The target is a WXG100 family type VII secretion target from Streptosporangiaceae.

Target sequence: MPDQLSEWQADMRVIAEAADGIERTLQAVDATCDSSIWAGPAGDRFRDEWAQQRAAIRAALNDVRAQTQEITARVKREEEQRPMGNPSGPRASAY

Starting binder sequence: MKELTAEELKKLIKKMKEVEKKFKKARKEERKRFEKALVYLKEKDPESGKRLEKFFKIFNVLSELLVKIFKLPLKELKKELKEVKKK

Backbone model:
Amino acid sequence: MPDQLSEWQADMRVIAEAADGIERTLQAVDATCDSSIWAGPAGDRFRDEWAQQRAAIRAALNDVRAQTQEITARVKREEEQRPMGNPSGPRASAY
Amino acid sequence: MKELTAEELKKLIKKMKEVEKKFKKARKEERKRFEKALVYLKEKDPESGKRLEKFFKIFNVLSELLVKIFKLPLKELKKELKEVKKK
């Protein structure tokens, strides 16, 4: 098995799962606090604040996803450029 | 928009607590996996470890924000429930 690429891909999965978990939480709050369920001025004030926070959180998640894609591309380029005889040997399978 | 009944308010409070509970459980498991990956990368690939540590900090901040956000609607919903029960 490839040591660096495989391990980075596993770490990327951890990052992606964390981002997906936060996104699922955002969706659950949206559904739970919808105006058809929680009507009234207190609910309206919460939804206004929530919309701003939700947008900021999603922007941060999108940045995380973009950065993990860039790191993956760099790890793949570095593995393809590694000379024969380095420790990454035959376990560095192509993905 | 009509005022919610006591039963509707109780159901909404319960749903919000369930969302918070699921989030805290998932985040605890994800944090453990993040920490393991970070220990490995700091030793084997320090530049990737610095980036992963940045992501770990971002997720910690977002998790703290979400925990605080759950408290706001629960406080307001419990206040509304108390007022409805007085009538």

All structures and binding effects described here are computed, not measured.

## Mutant 1: Tyr40Phe

Predicted binding under Tyr40Phe is preserved. In the binder's first helix, Tyr40 hydrogen-bonds to target Glu7. Phenylalanine lacks the hydroxyl and rests against target Trp8 instead, perhaps offsetting the lost bond. The starting binder remains the parent sequence.

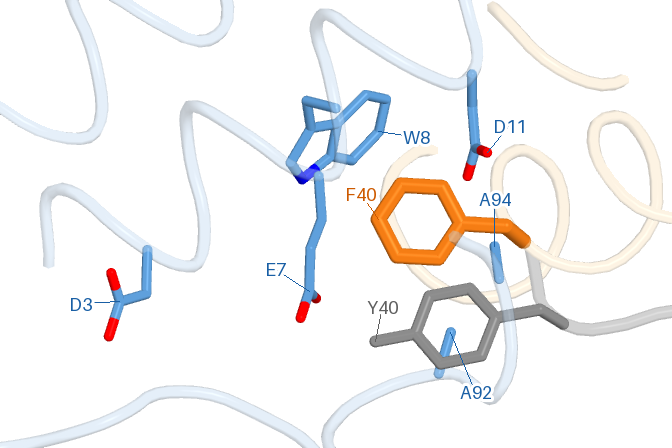
Tyr40Phe near target Glu7, Trp8 and Asp11, with the old side chain gray, the new one orange and target residues blue. Only one of the repeated predictions is pictured each time, with dashes for its possible hydrogen bonds; the text goes by what most predictions agree on, which may be fewer bonds.

## Mutant 2: Lys15Arg + Glu30Ser + Leu66Phe

All told, the Lys15Arg + Glu30Ser + Leu66Phe variant is predicted to bind more weakly. In the parent, first-helix Lys15 and Glu30 meet target Thr32 and Ala18, respectively, while second-helix Leu66 lies against target Trp50 and Ile57. The mutant has no reliable placement on the target, and no single mutation can be blamed. All are discarded.

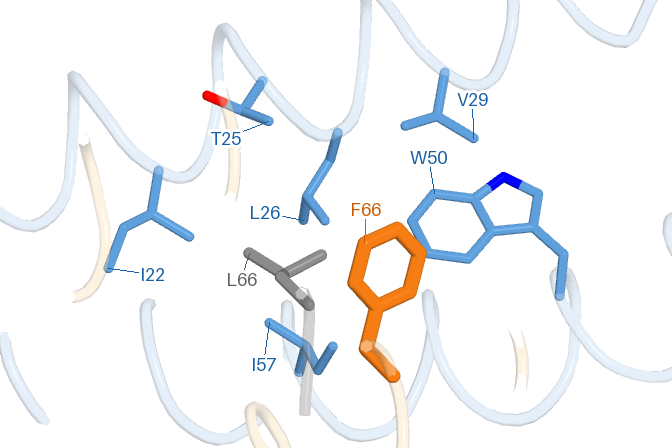
Leu66Phe among target Ile22, Thr25, Val29, Trp50 and Ile57.

## Mutant 3: Leu65Phe

If the binder undergoes Leu65Phe, its complex is expected to form less readily. Second-helix Leu65 makes an aliphatic contact with target Ile57. A rigid ring may fit poorly there, although the mutant's position is too uncertain to confirm this. Leucine stays.

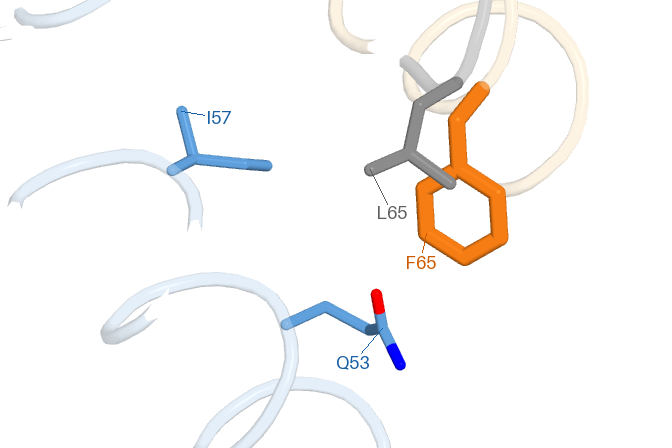
Leu65Phe beside target Gln53 and Ile57.

## Mutant 4: Leu12Ala

Computationally, the binder carrying Leu12Ala binds less favorably than the parent sequence. From the first helix, Leu12 reaches target Thr32, Ile37 and Trp38. Alanine offers far less nonpolar surface, which may matter in this particular parent, but no dependable complex emerges to test that idea. The mutation is dropped.

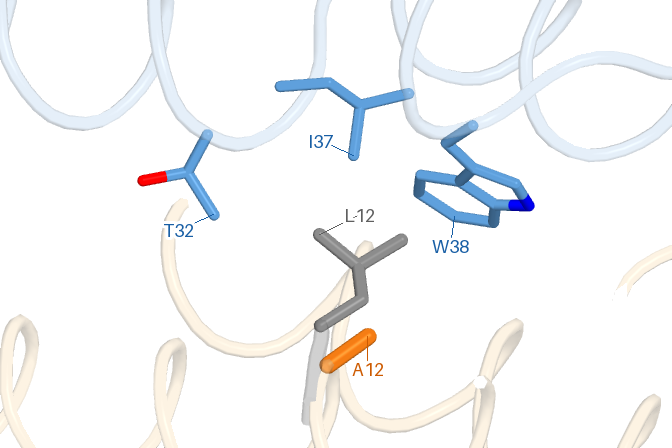
Leu12Ala overlaid on the parent's pose, near target Thr32, Ile37 and Trp38.

## Mutant 5: Glu80Lys

Binding under Glu80Lys is predicted to be impaired. Late in the second helix, Glu80 accepts a hydrogen bond from target Trp38. Lysine cannot accept that bond and reverses the charge. The positive charge may be unwelcome here, though the mutant's contacts cannot be established. Glutamate is retained.

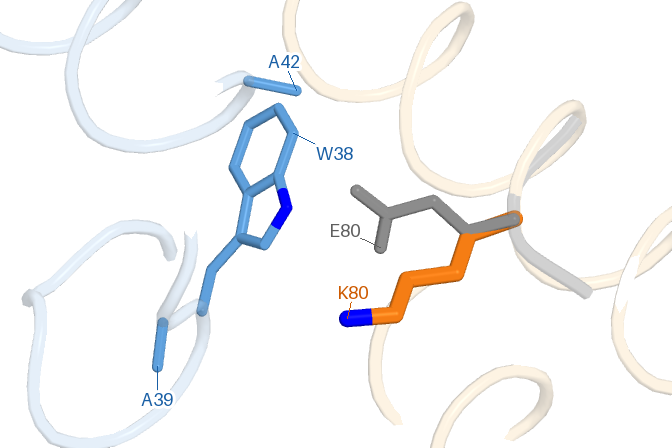
Lys80 of the Glu80Lys binder overlaid on the parent's pose, near target Trp38, Ala39 and Ala42.

## Mutant 6: Leu12Phe

Overall, the Leu12Phe variant binds more weakly in the prediction. The space that Leu12 occupies against target Thr32, Ile37 and Trp38 may be too tight for an aromatic ring, but the modelled arrangement is too doubtful to show this. The parent is unchanged.

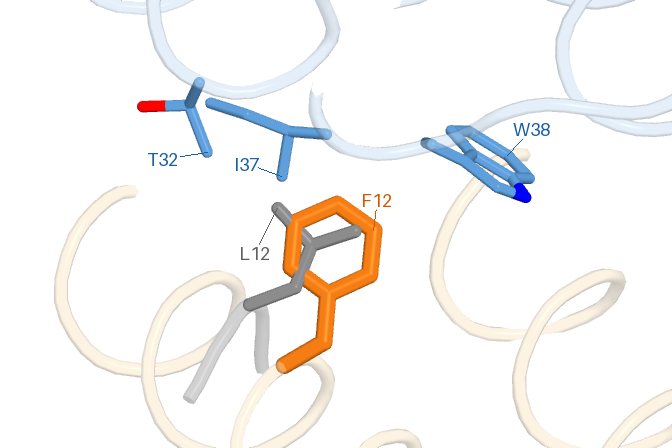
Leu12Phe beside target Thr32, Ile37 and Trp38.

## Mutant 7: Phe55Trp + Leu62Phe + Glu80Arg

With Phe55Trp + Leu62Phe + Glu80Arg, the complex is expected to form less readily. In the parent's second helix, Phe55 nestles among target Ile15, Val64, Gln67, Thr68 and Ile71, and Leu62 meets target Ile22, Ile57 and Ala60. Larger rings could crowd these sites, while arginine again puts positive charge at binder position 80. Without a trustworthy pose, these explanations remain speculative. None of the mutations is kept.

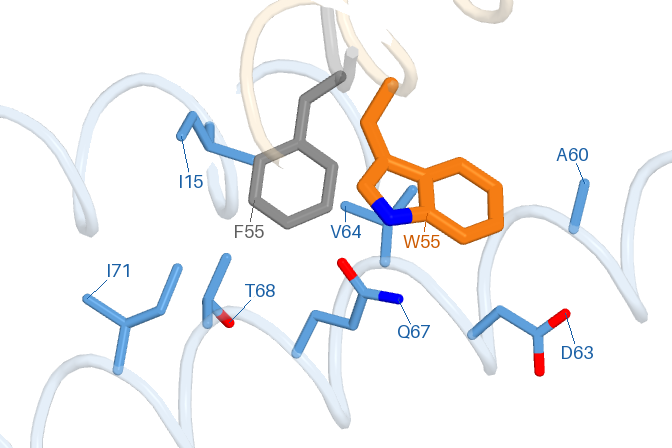
Phe55Trp among target Ile15, Val64, Gln67, Thr68 and Ile71.

## Mutant 8: Ala37Leu + Phe59Leu + Leu77Arg

In the calculation, the binder carrying Ala37Leu + Phe59Leu + Leu77Arg binds less well than its parent. Binder Ala37 originally sits against target Asp11, Phe59 covers a nonpolar patch around target Ile15, Ala18 and Ile22, and Leu77 meets target Trp38. Added bulk, a lost ring or a new charge could each be responsible, and the mutant's placement is unresolved. The set is discarded.

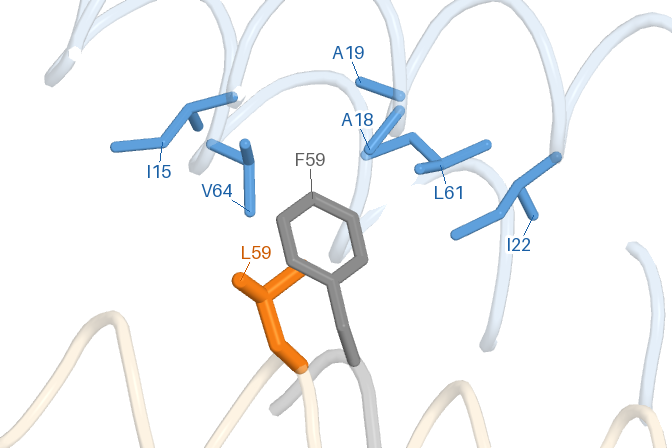
Phe59Leu among target Ile15, Ala18, Ala19, Ile22 and Val64.

## Mutant 9: Glu47Arg + Leu62Ile

Predicted binding under Glu47Arg + Leu62Ile is improved. Early in the second helix, Glu47 only grazes target Arg74, and its replacement finds no consistent partner. Binder Ile62 keeps leucine's nonpolar contacts with target Ile22 and Ile57 but draws back from Ala60. These contacts do not explain the gain, and neither mutation can be credited alone. This mutant becomes the parent sequence.

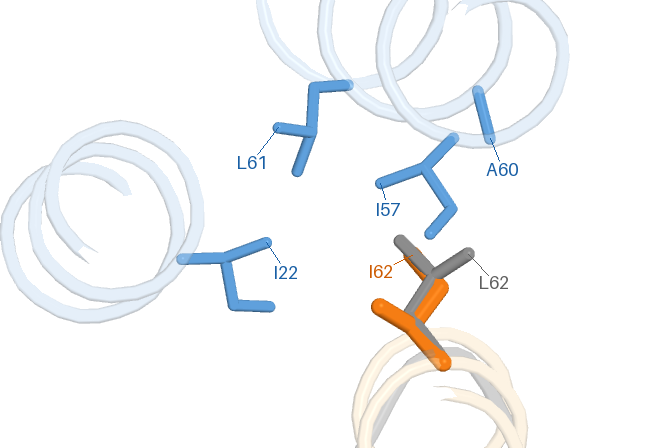
Leu62Ile near target Ile22, Ile57, Ala60 and Leu61.

## Mutant 10: Ser48Arg

All told, the Ser48Arg variant is predicted to bind far more strongly. Second-helix Ser48 has no lasting contact with the target. Arginine forms salt bridges with target Glu7 and Asp11, lies along Glu7 and hydrogen-bonds to its backbone. Its length and positive charge suit these acidic residues, which lie one helical turn apart, and probably account for the gain. Ser48Arg is carried forward.

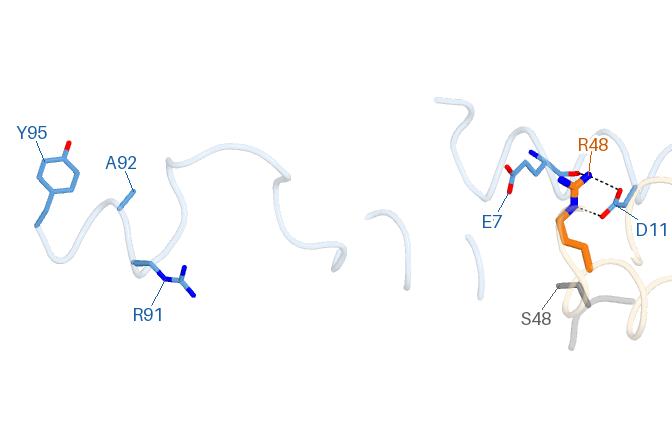
Ser48Arg beside target Glu7 and Asp11.

## Mutant 11: Leu66Phe + Glu80Leu

If the binder undergoes Leu66Phe + Glu80Leu, its complex should form about as readily, according to the prediction. Binder Phe66 keeps target Thr25, Trp50 and Ile57 and trades Ile22 for Leu26 and Val29. Binder Leu80 gives up the hydrogen bond to target Trp38 and only brushes that residue. The effects may cancel, or the bond may be dispensable, which would implicate positive charge in the Glu80Lys result. The parent is retained.

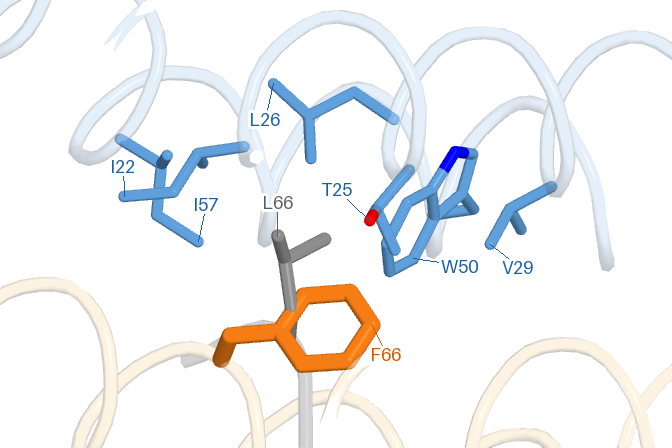
Leu66Phe among target Ile22, Thr25, Leu26, Val29, Trp50 and Ile57.

## Mutant 12: Phe55Leu + Leu66Thr

Computationally, the binder carrying Phe55Leu + Leu66Thr binds far less favorably than the parent sequence. Binder Leu55 keeps target Thr68 and Ile71 and gains Trp8, but loses Ile15, Val64 and Gln67. The short, polar Thr66 loses target Thr25 and Trp50 and scarcely reaches Ile22 and Ile57. Underfilling these largely nonpolar sites is the likely cause, though each mutation's share is unknown. Both are dropped.

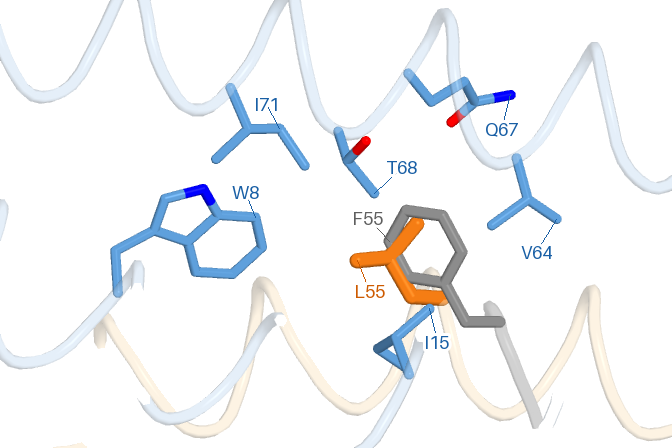
Phe55Leu among target Trp8, Ile15, Val64, Gln67, Thr68 and Ile71.

## Mutant 13: Arg51Tyr + Pro73Ala + Lys87Arg

Binding under Arg51Tyr + Pro73Ala + Lys87Arg is predicted to improve. Second-helix Tyr51 keeps arginine's contacts with target Trp8 and Ile71 and adds a hydrogen bond to target Arg74, a better chemical match than another positive charge. Binder Ala73 keeps target Phe46 and loses Trp38, but removing proline may steady the helix. The binder's terminal residue 87 has no stable target contact in either form. No mutation is tested alone, and all enter the parent sequence.

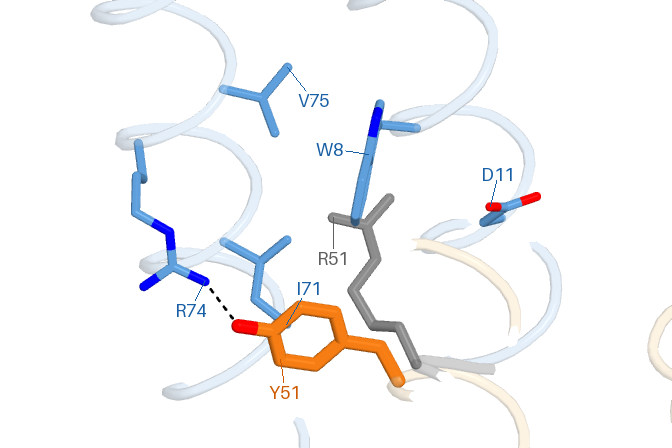
Arg51Tyr near target Trp8, Ile71 and Arg74.

## Mutant 14: Leu4Val + Arg47Phe + Arg48Asn

On balance, the Leu4Val + Arg47Phe + Arg48Asn variant binds more weakly in the model. Val4, in the binder's opening loop, keeps target Trp38 and adds Ala39. Binder Arg47, which in this parent forms a salt bridge with target Glu78, gives way to a ring resting on target Arg74. Binder Asn48 hydrogen-bonds to Arg74 but loses the salt bridges to target Glu7 and Asp11. The lost charge pairs plausibly explain the decline, consistent with mutant 10. The parent stands.

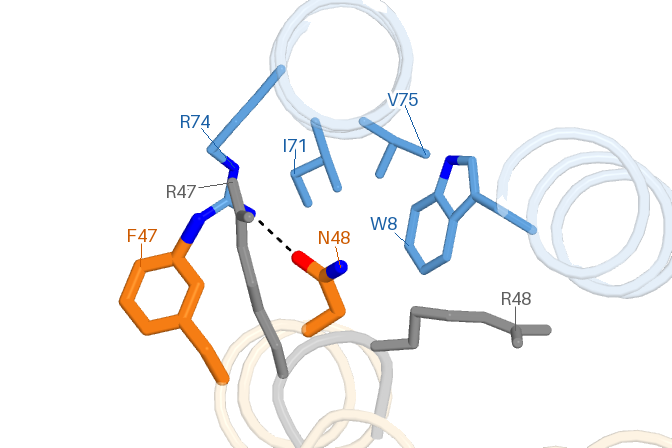
Arg48Asn and Arg47Phe near target Trp8, Ile71 and Arg74, with the old binder overlaid on the new pose.

## Mutant 15: Leu12Ala

When the present parent undergoes Leu12Ala, its complex is expected to form about as readily. Binder Ala12 loses target Trp38 and only skims Thr32 and Ile37. The same mutation weakened predicted binding in mutant 4, so the contacts acquired since then may make this leucine less necessary. The mutation is not adopted.

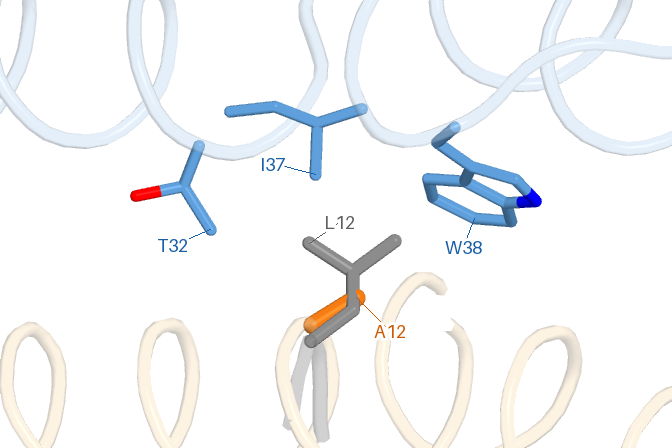
Leu12Ala beside target Thr32, Ile37 and Trp38.

## Mutant 16: Leu4Met + Arg33Lys

In the calculation, the binder carrying Leu4Met + Arg33Lys binds comparably to the parent sequence. The flexible Met4 extends leucine's contact with target Trp38 to Ile37 and Ala39. First-helix Lys33 preserves both the contact with target Val14 and the salt bridge to Glu17, suggesting that either basic residue serves. Neither mutation is kept.

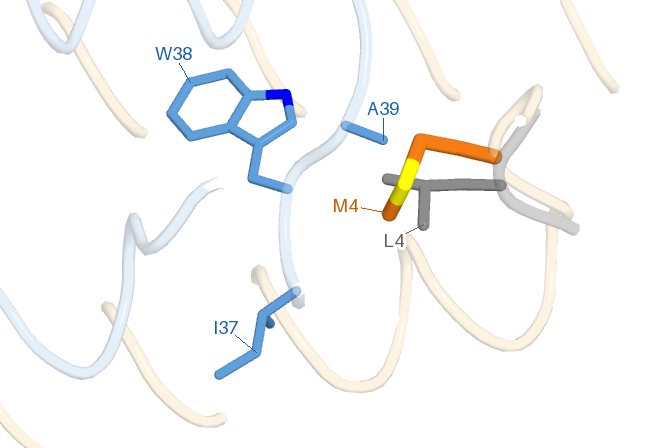
Leu4Met beside target Ile37, Trp38 and Ala39.

## Mutant 17: Leu12Ala + Phe34Asn + Leu41Ala

Predicted binding under Leu12Ala + Phe34Asn + Leu41Ala is preserved. Binder Ala12 again withdraws from target Trp38. Binder Asn34 loses the ring's contacts with target Ile15 and Ala18 and only grazes Val14, while binder position 41 remains marginal to target Asp11. Binder Tyr40 gains a hydrogen bond to target Glu7. Tolerance of these first-helix losses suggests that the second helix carries most of the interface. The parent is unchanged.

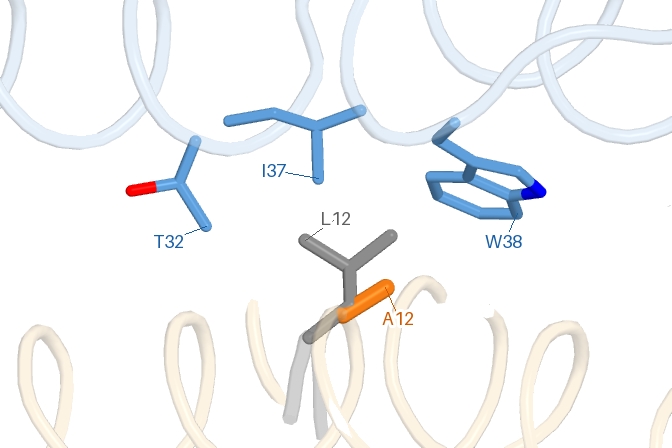
Leu12Ala near target Thr32, Ile37 and Trp38.

## Mutant 18: Leu4Ala + Asp45Ser

All told, the Leu4Ala + Asp45Ser variant is predicted to bind no differently. Binder Ala4 loses target Trp38 and sits at the edge of Ala39. In the loop between the binder's helices, Ser45 removes a negative charge near target Glu7 and hydrogen-bonds to target Asp3. The changes may offset each other, or both may matter little. Neither is adopted.

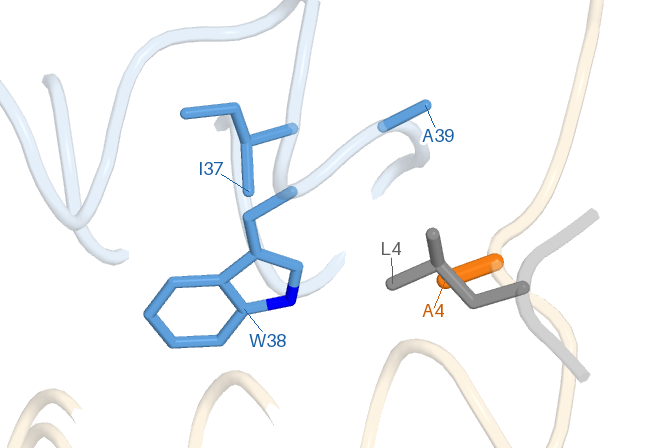
Leu4Ala beside target Ile37, Trp38 and Ala39.

## Final design and target preferences

The best design is mutant 13, which carries Glu47Arg, Ser48Arg, Arg51Tyr, Leu62Ile, Pro73Ala and Lys87Arg. Its interface is modelled with confidence, and it is predicted to bind far more strongly than the starting binder.

Final binder sequence: MKELTAEELKKLIKKMKEVEKKFKKARKEERKRFEKALVYLKEKDPRRGKYLEKFFKIFNVISELLVKIFKLALKELKKELKEVKKR

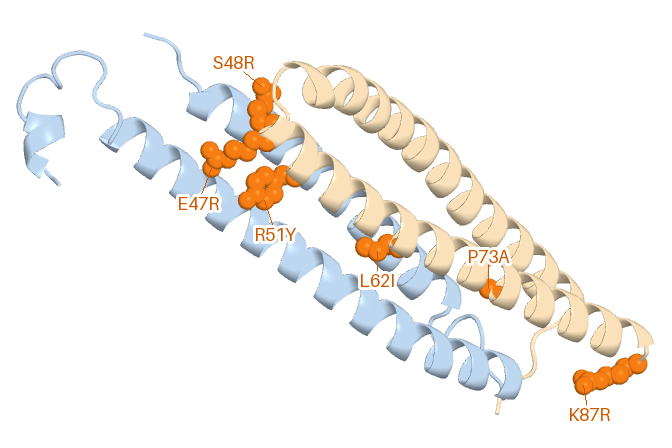
The final complex, with the target pale blue, the binder pale orange and side chains that differ from the start as orange spheres.

The predictions favor a second helix that combines charge pairing with a fitted nonpolar face. The clearest preference is arginine at binder position 48, facing target Glu7 and Asp11. Binder Arg47 near target Glu78 and Tyr51 near target Arg74 also fit, although each arrived with other mutations. Binder Phe55, Phe59, Ile62 and Leu66 cover the nonpolar surface running from target Ile71 and Val64 past Ile15 and Ile22 to Ile57 and Trp50. Phenylalanine at 55 and 59, and medium aliphatic residues at 62 and 65, are the best-supported choices, while 66 can accommodate leucine or phenylalanine.

The predictions disfavor shrinking binder positions 55 and 66 together and, in the starting background, phenylalanine at 12 or 65 and positive charge at 80. Once the second helix is reinforced, smaller side chains at binder positions 4, 12, 34 and 41 appear to cost little predicted affinity.